# Shaping a minibinder against a sialidase domain-containing protein

The target was a sialidase domain-containing protein from the PVC group of bacteria, possibly just one domain of it. Its site consisted mostly of β-strands, flanked by loops and a short helical segment.

Target sequence: MTGFQRVNGHLAKLRDGRVLFSYGDRASDFGKKGLEAMTSADGGETWTEPVRLIDWNGLDGGYPSSVQRADGQILTAYYASTLPGDPPNSYKNYHMAVIVWDPARTFSK

Starting binder, 66 residues: MRIRLRIRNPRDMLAAQRQFLQALLDEDVSDGEQFFMRFNGDGRSVTLYSSDPDRPIEVEVIFDDD

Folding the sequences together gives this model.
């Protein structure tokens, strides 16, 4: 069993050969929902600790897709049911979103 | 930024998502920048904007029949 089969997420190959796994965090009643990511340098046998990419306060969202740009930054697309500033637990503003992030900076924290 | 989406209908979110991502591969984007897109109630246009208030964005939607 590999990590590639365990969650509803997206796998991508980074330019340096690592595997990037991005996924929706459907947190418990006390946490914020959002997206996380982790990488593997050994083909999915071991993984970094997760990093948090984005939070949202709606009830629905996720299903990320990630692609790495030529400059090394990553685009991660997802959907969510709330826009920034919406009341929590709203379903009125379904949308698609993209966050731009730099794995070299984000995973070095 | 100017983006053109070629989709079958307003509910074709995967096709819109793929084309949106493709357009962003070539843009001069900032670390941490967020982009938001949804179809407007008219069923023929989209609202697309960035967390950077100074980024100009124009969107054209072209509907293709199968």
């Amino acid at each position: 069993m590999t990590g590639f089969q365990r969650v509803n997420g997206h796998l991508a190959k980074l330019r340096d050969g690592r595997v990037l796994f991005s996924y929706g965090d459907r947190a418990s009643d006390f946490g914020k929902k959002g997206l996380e990511a982790m990488t593997s340098a050994d083909g999915g046998e071991t993984w970094t600790e997760p990093v948090r990419l984005i939070d949202w306060n709606g009830l629905d969202g996720g299903y990320p897709s990630s692609v790495q740009r030529a400059d090394g930054q990553i685009l991660t697309a997802y959907y969510a049911s709330t826009l920034p500033g919406d009341p929590p637990n709203s379903y009125k503003n379904y949308h698609m979103a993209v966050i731009v992030w730099d794995p070299a900076r984000t995973f070095s924290k | 930024m100017r983006i053109r989406l070629r989709i079958r209908n307003p509910r074709d979110m995967l096709a819109a998502q793929r084309q949106f991502l493709q357009a962003l591969l070539d843009e001069d984007v900032s670390d941490g920048e967020q982009f938001f897109m949804r179809f407007n109630g008219d069923g023929r246009s989209v609202t697309l904007y960035s967390s950077d208030p100074d980024r100009p964005i124009e969107v054209e939607v072209i509907f293709d029949d199968d």

The binder's first helix lay across target Leu75, Ala77, Met96 and Val98. A loop passed target Arg69 and led into the binder's second strand, which paired with the target backbone from Met96 to Val100. Below, residues numbered under 50 are the binder's, and higher ones the target's.

All structures and outcomes here came from computation, not measurement. Each candidate was built on the baseline, the best design up to that point.

## The pairing strand and its approach loop

Phe35→Tyr versus the baseline gave the baseline a large advantage in predicted binding. Phe35 had packed against target Val100 while its backbone hydrogen-bonded to Val98. The variant could not be placed reliably, perhaps because this hydrophobic spot had no room for an added hydroxyl.

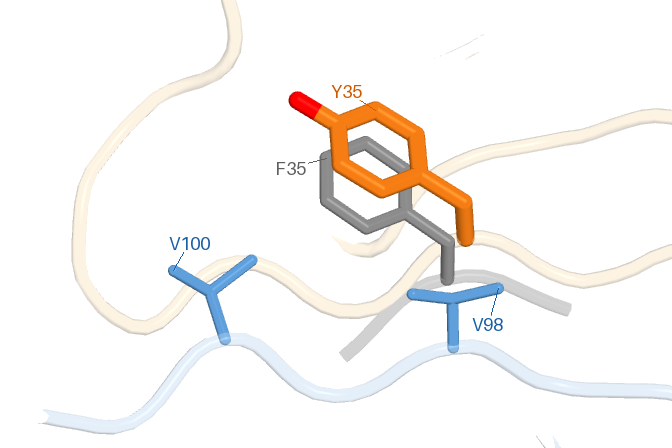
Phe35→Tyr beside Val98 and Val100, with the old side chain gray, the new one orange and target residues blue. Here and below, any dashes link polar atoms that lie close in one sampled model; some don't hold up in repeat predictions, and the text doesn't count them.

With Val29→His, the modelled grip loosened sharply. Valine had rested against target Arg69 and Val100; histidine kept the Val100 contact and hydrogen-bonded to Arg69. That bond apparently did not make up for putting a larger, polar ring there.

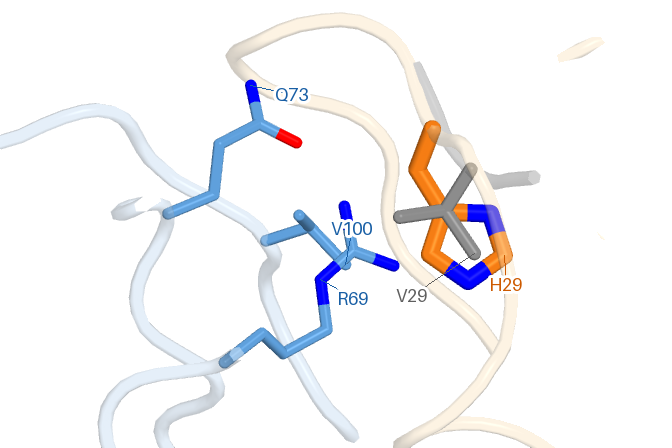
Val29→His with target Arg69, Gln73 and Val100.

In silico, Asp31→Thr/Phe36→Ala lowered affinity. Threonine reached target Gln73 and Trp101 but gave up aspartate's salt bridge to Arg105 and hydrogen bond to the Asp102 backbone. Alanine retained Ala97 while losing the ring's contacts with Leu83, Pro84 and His95. Either loss could have mattered.

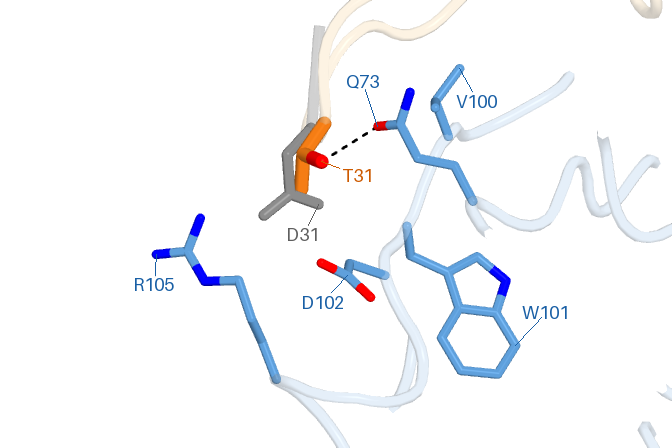
Asp31→Thr with target Gln73, Val100, Trp101, Asp102 and Arg105.

Phe35→Leu was predicted to be a weaker binder than the baseline. The backbone bond to target Val98 survived, but packing against Val100 disappeared, and binder Leu24 and Val29 lost contacts with Arg69. Being hydrophobic was seemingly not enough without the ring's shape.

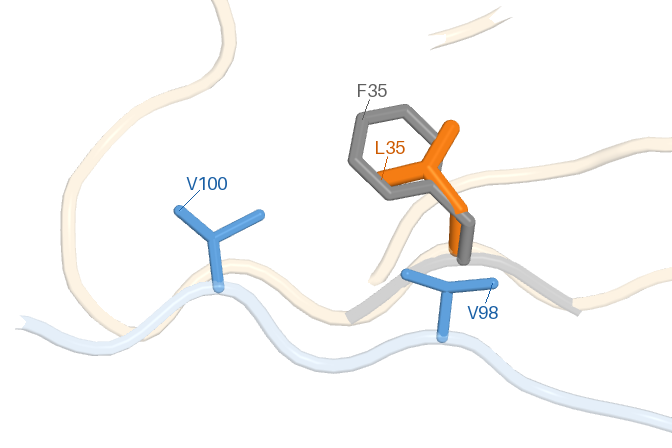
Phe35→Leu with target Val98 and Val100.

The Leu25→Gly/Glu33→Asp candidate bound far less strongly in the model. Glycine preserved a backbone bond to target Arg69 but shed leucine's packing against Val67, Arg69 and Leu75. Asp33 stayed paired with Val100, so the stripped side chain was the likelier culprit, though it was not tested alone.

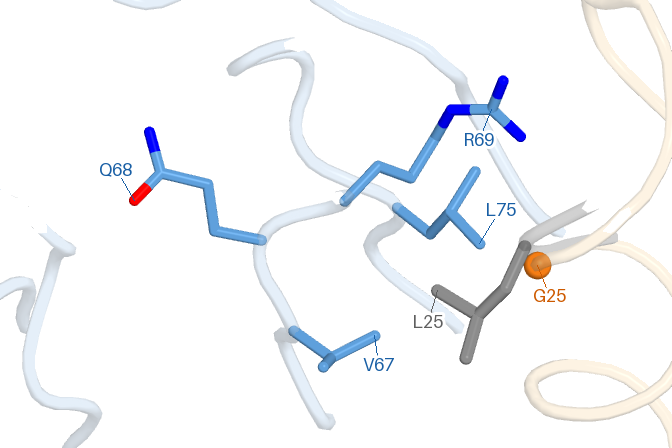
Leu25→Gly with target Val67, Gln68, Arg69 and Leu75.

Ser30→Asp lowered predicted binding. Both residues only grazed target Gln73 and Val100, so their own contacts offered no explanation. Neighbouring Val29 lost its contact with Arg69, suggesting a shift in the loop.

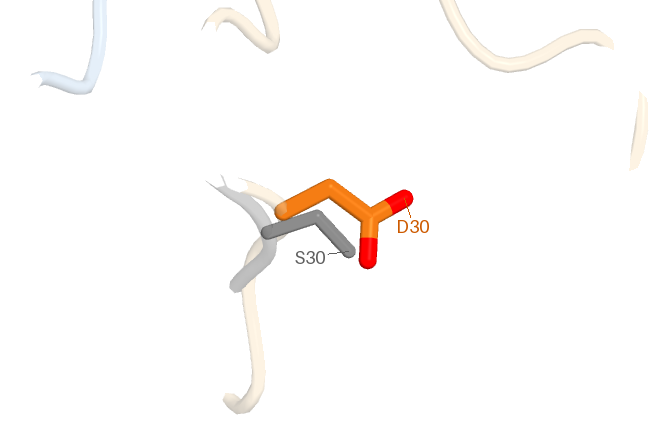
Ser30→Asp, with no target residue near enough to be drawn.

For Gln34→Val against the baseline, the computed advantage went to the variant. Both side chains touched target Ile54 and Ile99, but valine is nonpolar and favors β-strands, which plausibly suited two isoleucine neighbours better. Binder Phe39 also gained contact with Met96. Val34 entered the baseline.

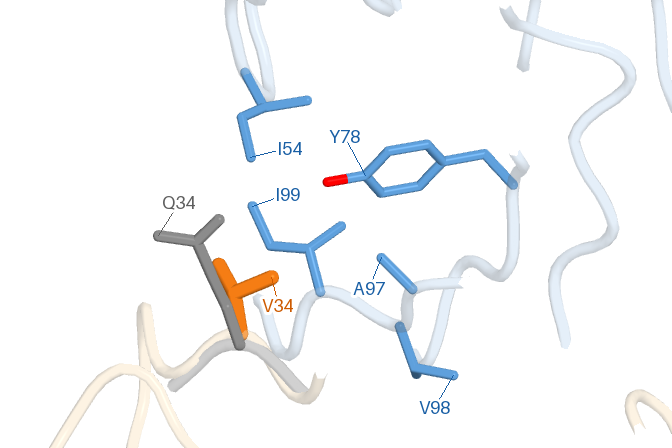
Gln34→Val with target Ile54, Tyr78, Ala97, Val98 and Ile99.

## The strand's ends and middle

Val29→Phe/Arg38→Glu greatly loosened the predicted grip. The original residues had touched target Arg69 and Val100, and His95, respectively; the variant had no dependable bound arrangement. Bulk at position 29 would fit the earlier histidine result, but the charge reversal could also have contributed.

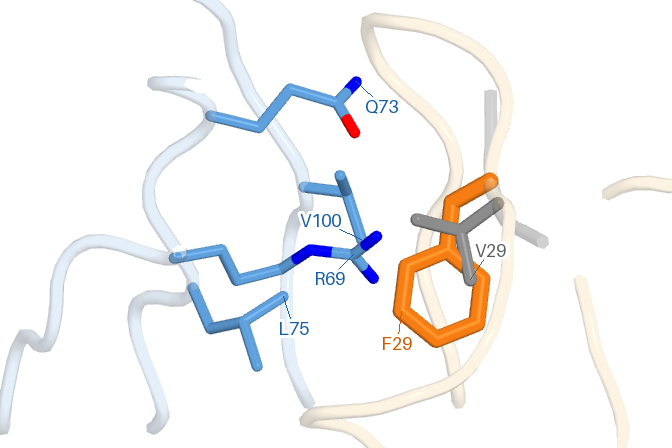
Val29→Phe with target Arg69, Gln73, Leu75 and Val100.

Met13→Arg/Arg38→Tyr was expected to raise affinity. Met13 had by then only brushed target Met96, and Arg13 found no stable partner. Tyr38 kept the His95 contact, possibly with a better-matched aromatic surface, while binder Asp31 gained a backbone bond to Gln73. Both mutations were carried forward, their separate contributions unknown.

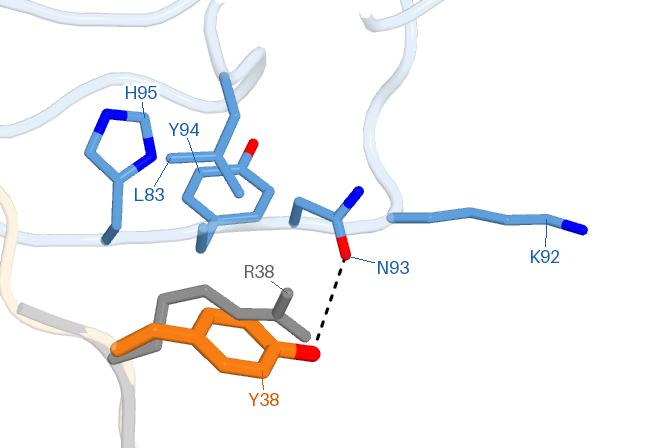
Arg38→Tyr with target Leu83, Lys92, Asn93, Tyr94 and His95.

Asp31→His/Glu33→Trp was probably a much weaker binder, by the model's estimate. Asp31 had linked target Gln73, Asp102 and Arg105, and Glu33 had paired with the Val100 backbone. No trustworthy complex emerged after the salt-bridging charge was removed and a large ring added nearby.

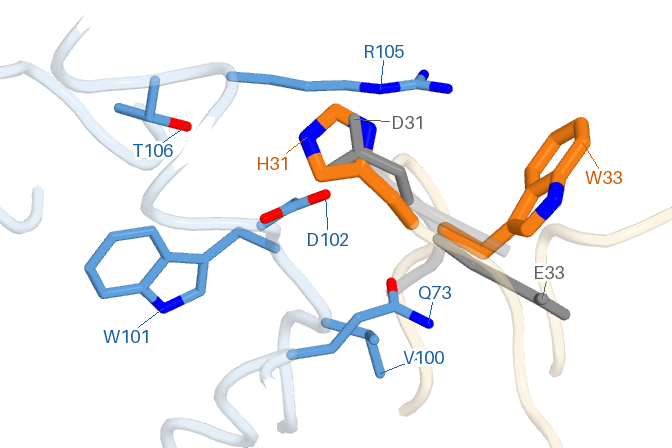
Asp31→His/Glu33→Trp with target residues including Val100, Asp102 and Arg105.

The Asp31→Thr/Glu33→Tyr candidate was computed to bind far less strongly than the baseline. It replaced the same two acidic residues, and its position on the target was uncertain. Thr31 had allowed a defined complex earlier, which cast some suspicion on the ring at position 33.

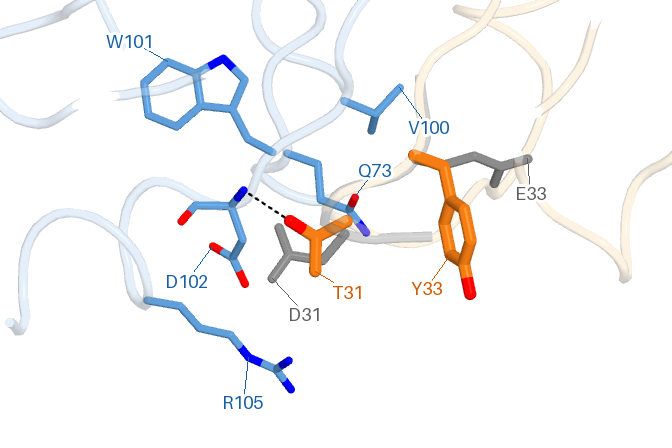
Asp31→Thr/Glu33→Tyr with target residues including Val100, Asp102 and Arg105.

Gly32→Val/Val34→Leu cut predicted binding steeply. Gly32 had made a backbone bond to target Val100, and Val34 had sat against Ile54 and Ile99. The variant could not be confidently docked. Either added side-chain bulk might have obstructed the close approach that strand pairing requires.

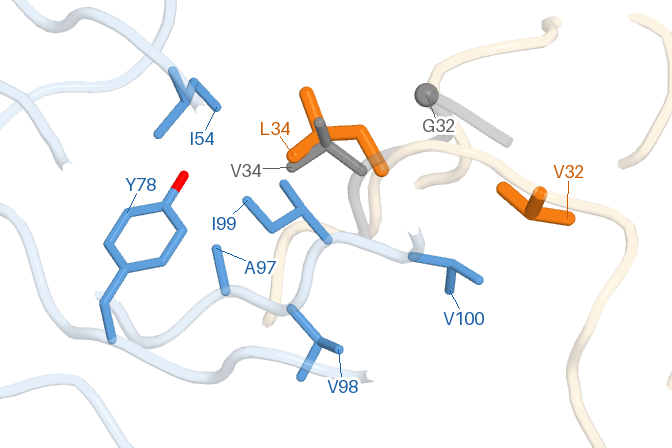
Gly32→Val/Val34→Leu with target residues including Ile54, Ile99 and Val100.

## The helix face

Phe20→Lys/Leu25→Lys, set against the baseline, left the baseline far ahead in predicted binding. Phe20 had covered target Met96 and Val98, and Leu25 had touched Val67, Arg69 and Leu75. No reliable placement remained, plausibly because two positive charges faced a largely nonpolar surface bordered by an arginine.

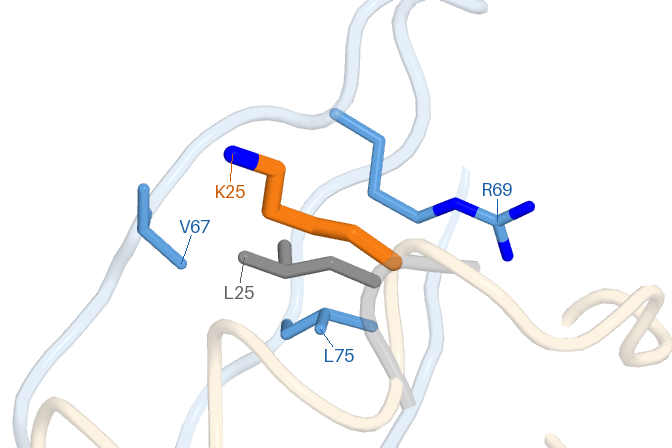
Leu25→Lys with target Val67, Arg69 and Leu75.

With Gln17→Gly/Phe20→Leu, the modelled grip tightened. Glycine surrendered glutamine's hydrogen bond and packing with target Tyr79 and only skimmed Met96; leucine kept Val98 but lost Met96. Meanwhile binder Leu14 gained Tyr63 and Tyr79, and Arg13 gained Tyr94, although Leu21 and Leu25 lost some contacts. The smaller pair may have let the helix settle differently. Both joined the baseline.

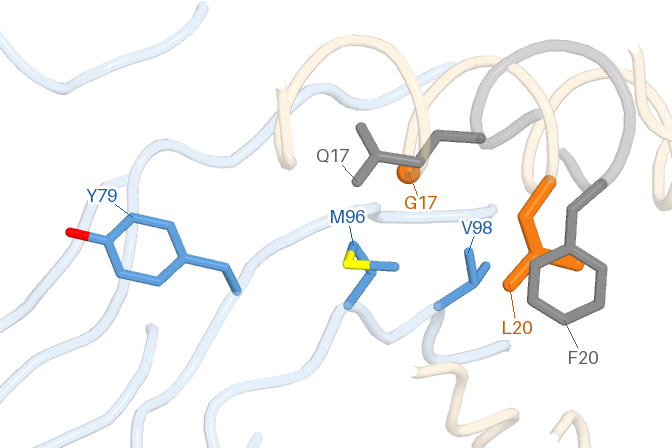
Gln17→Gly/Phe20→Leu with target Tyr79, Met96 and Val98.

In silico, Leu24→Trp/Ser30→Phe lowered affinity drastically. Leu24 had packed against target Val98 and bonded to Arg69 through its backbone, whereas Ser30 had hardly met the target. The variant's placement was unresolved; crowding by tryptophan was plausible, but position 30 had also been sensitive.

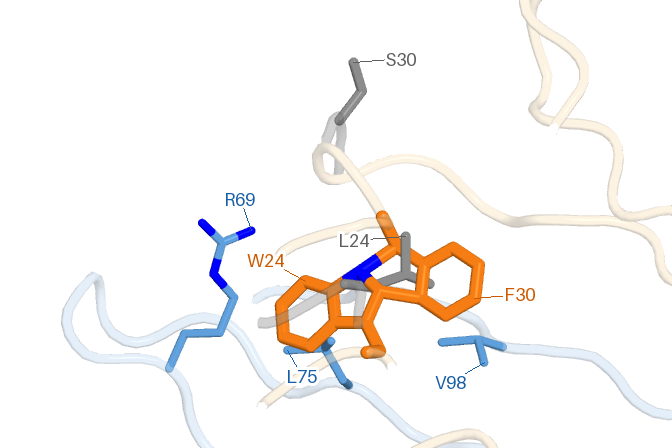
Leu24→Trp/Ser30→Phe with target Arg69, Leu75 and Val98.

## The strand's side chains and the Met96 patch

Glu33→Phe was predicted to be a far weaker binder. Glu33 had contacted target Val100 only through its backbone, yet the variant yielded no credible complex. The contacts did not explain this, but the single mutation showed that an aromatic residue here could be damaging by itself.

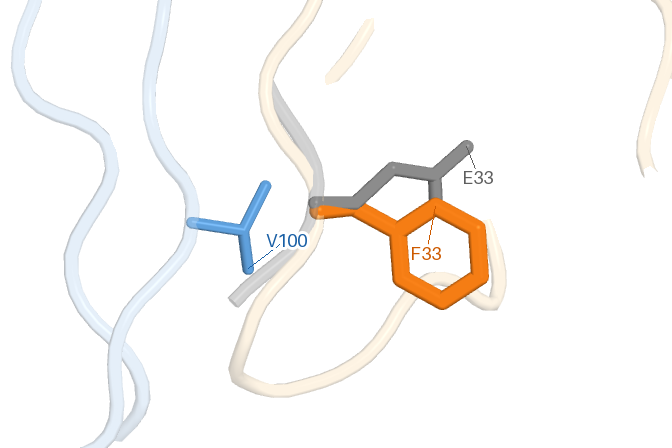
Glu33→Phe with target Val100.

The Phe35→Met candidate bound much less strongly in the model. Phenylalanine had still paired with target Val98 and packed against Val100, while the methionine variant could not be positioned with confidence. With tyrosine and leucine, this suggested a need for a flat, entirely nonpolar ring.

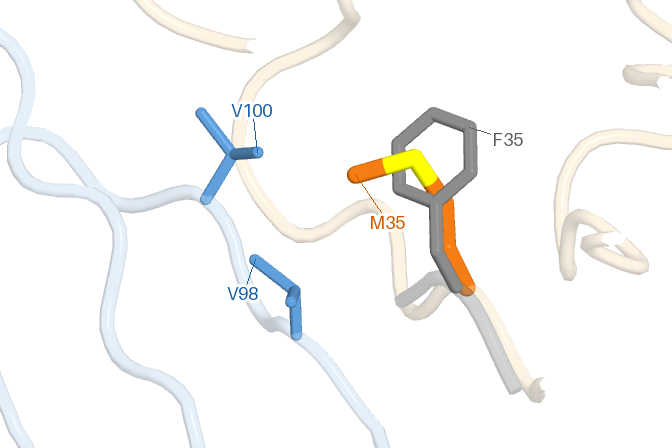
Phe35→Met with target Val98 and Val100.

Arg13→Ile/Phe36→Tyr kept predicted binding about steady. Isoleucine held target Met96 and traded Tyr94 for Tyr79; tyrosine retained Leu83 and Pro84 and added Ala97. Both positions may have been tolerant, or their effects may have cancelled. The baseline was kept.

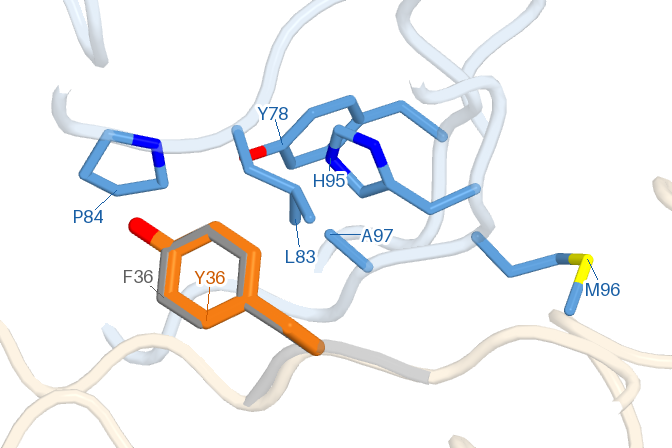
Phe36→Tyr with target residues including Leu83, Pro84 and Ala97.

## The whole interface

The best design carried Met13→Arg/Gln17→Gly/Phe20→Leu/Gln34→Val/Arg38→Tyr. It was predicted to bind far better than the starting binder, with a confidently modelled interface.

Final sequence: MRIRLRIRNPRDRLAAGRQLLQALLDEDVSDGEVFFMYFNGDGRSVTLYSSDPDRPIEVEVIFDDD

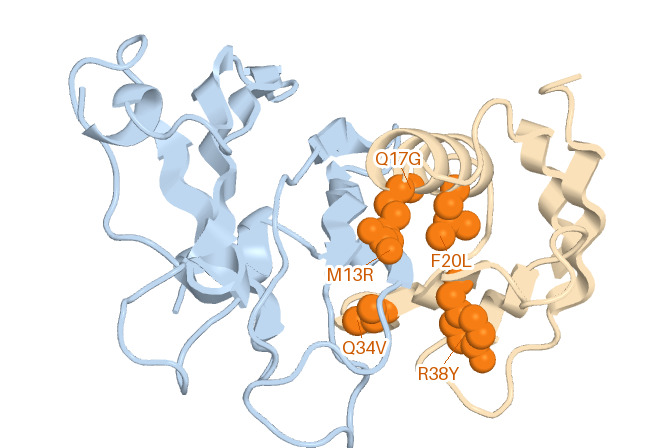
The final complex, with the target pale blue, the binder pale orange and side chains differing from the start as orange spheres.

The predictions favored a binder strand paired with target Met96, Val98 and Val100 through the backbone of positions 32, 33, 35 and 37. Along it, they favored valine at 34 against Ile54 and Ile99, and specifically phenylalanine at 35 against Val100. The best design also had glycine at 32, an aromatic ring at 36 against Leu83 and Pro84, and tyrosine at 38 beside His95. Its loop retained compact Val29, small, neutral Ser30, and Asp31 facing target Arg105.

On the helix, the predictions favored leucines at 14, 20, 21, 24 and 25, together with glycine at 17, over the target surface from Tyr63 and Tyr79 to Leu75 and Val98, although none of these was tested alone. They argued against aromatics at 33, histidine at 29, aspartate at 30 and the tested replacements of Phe35. Less certainly, since the mutations came in pairs, they argued against removing Asp31's charge, enlarging positions 24 or 32, and putting lysines on the helix's hydrophobic face.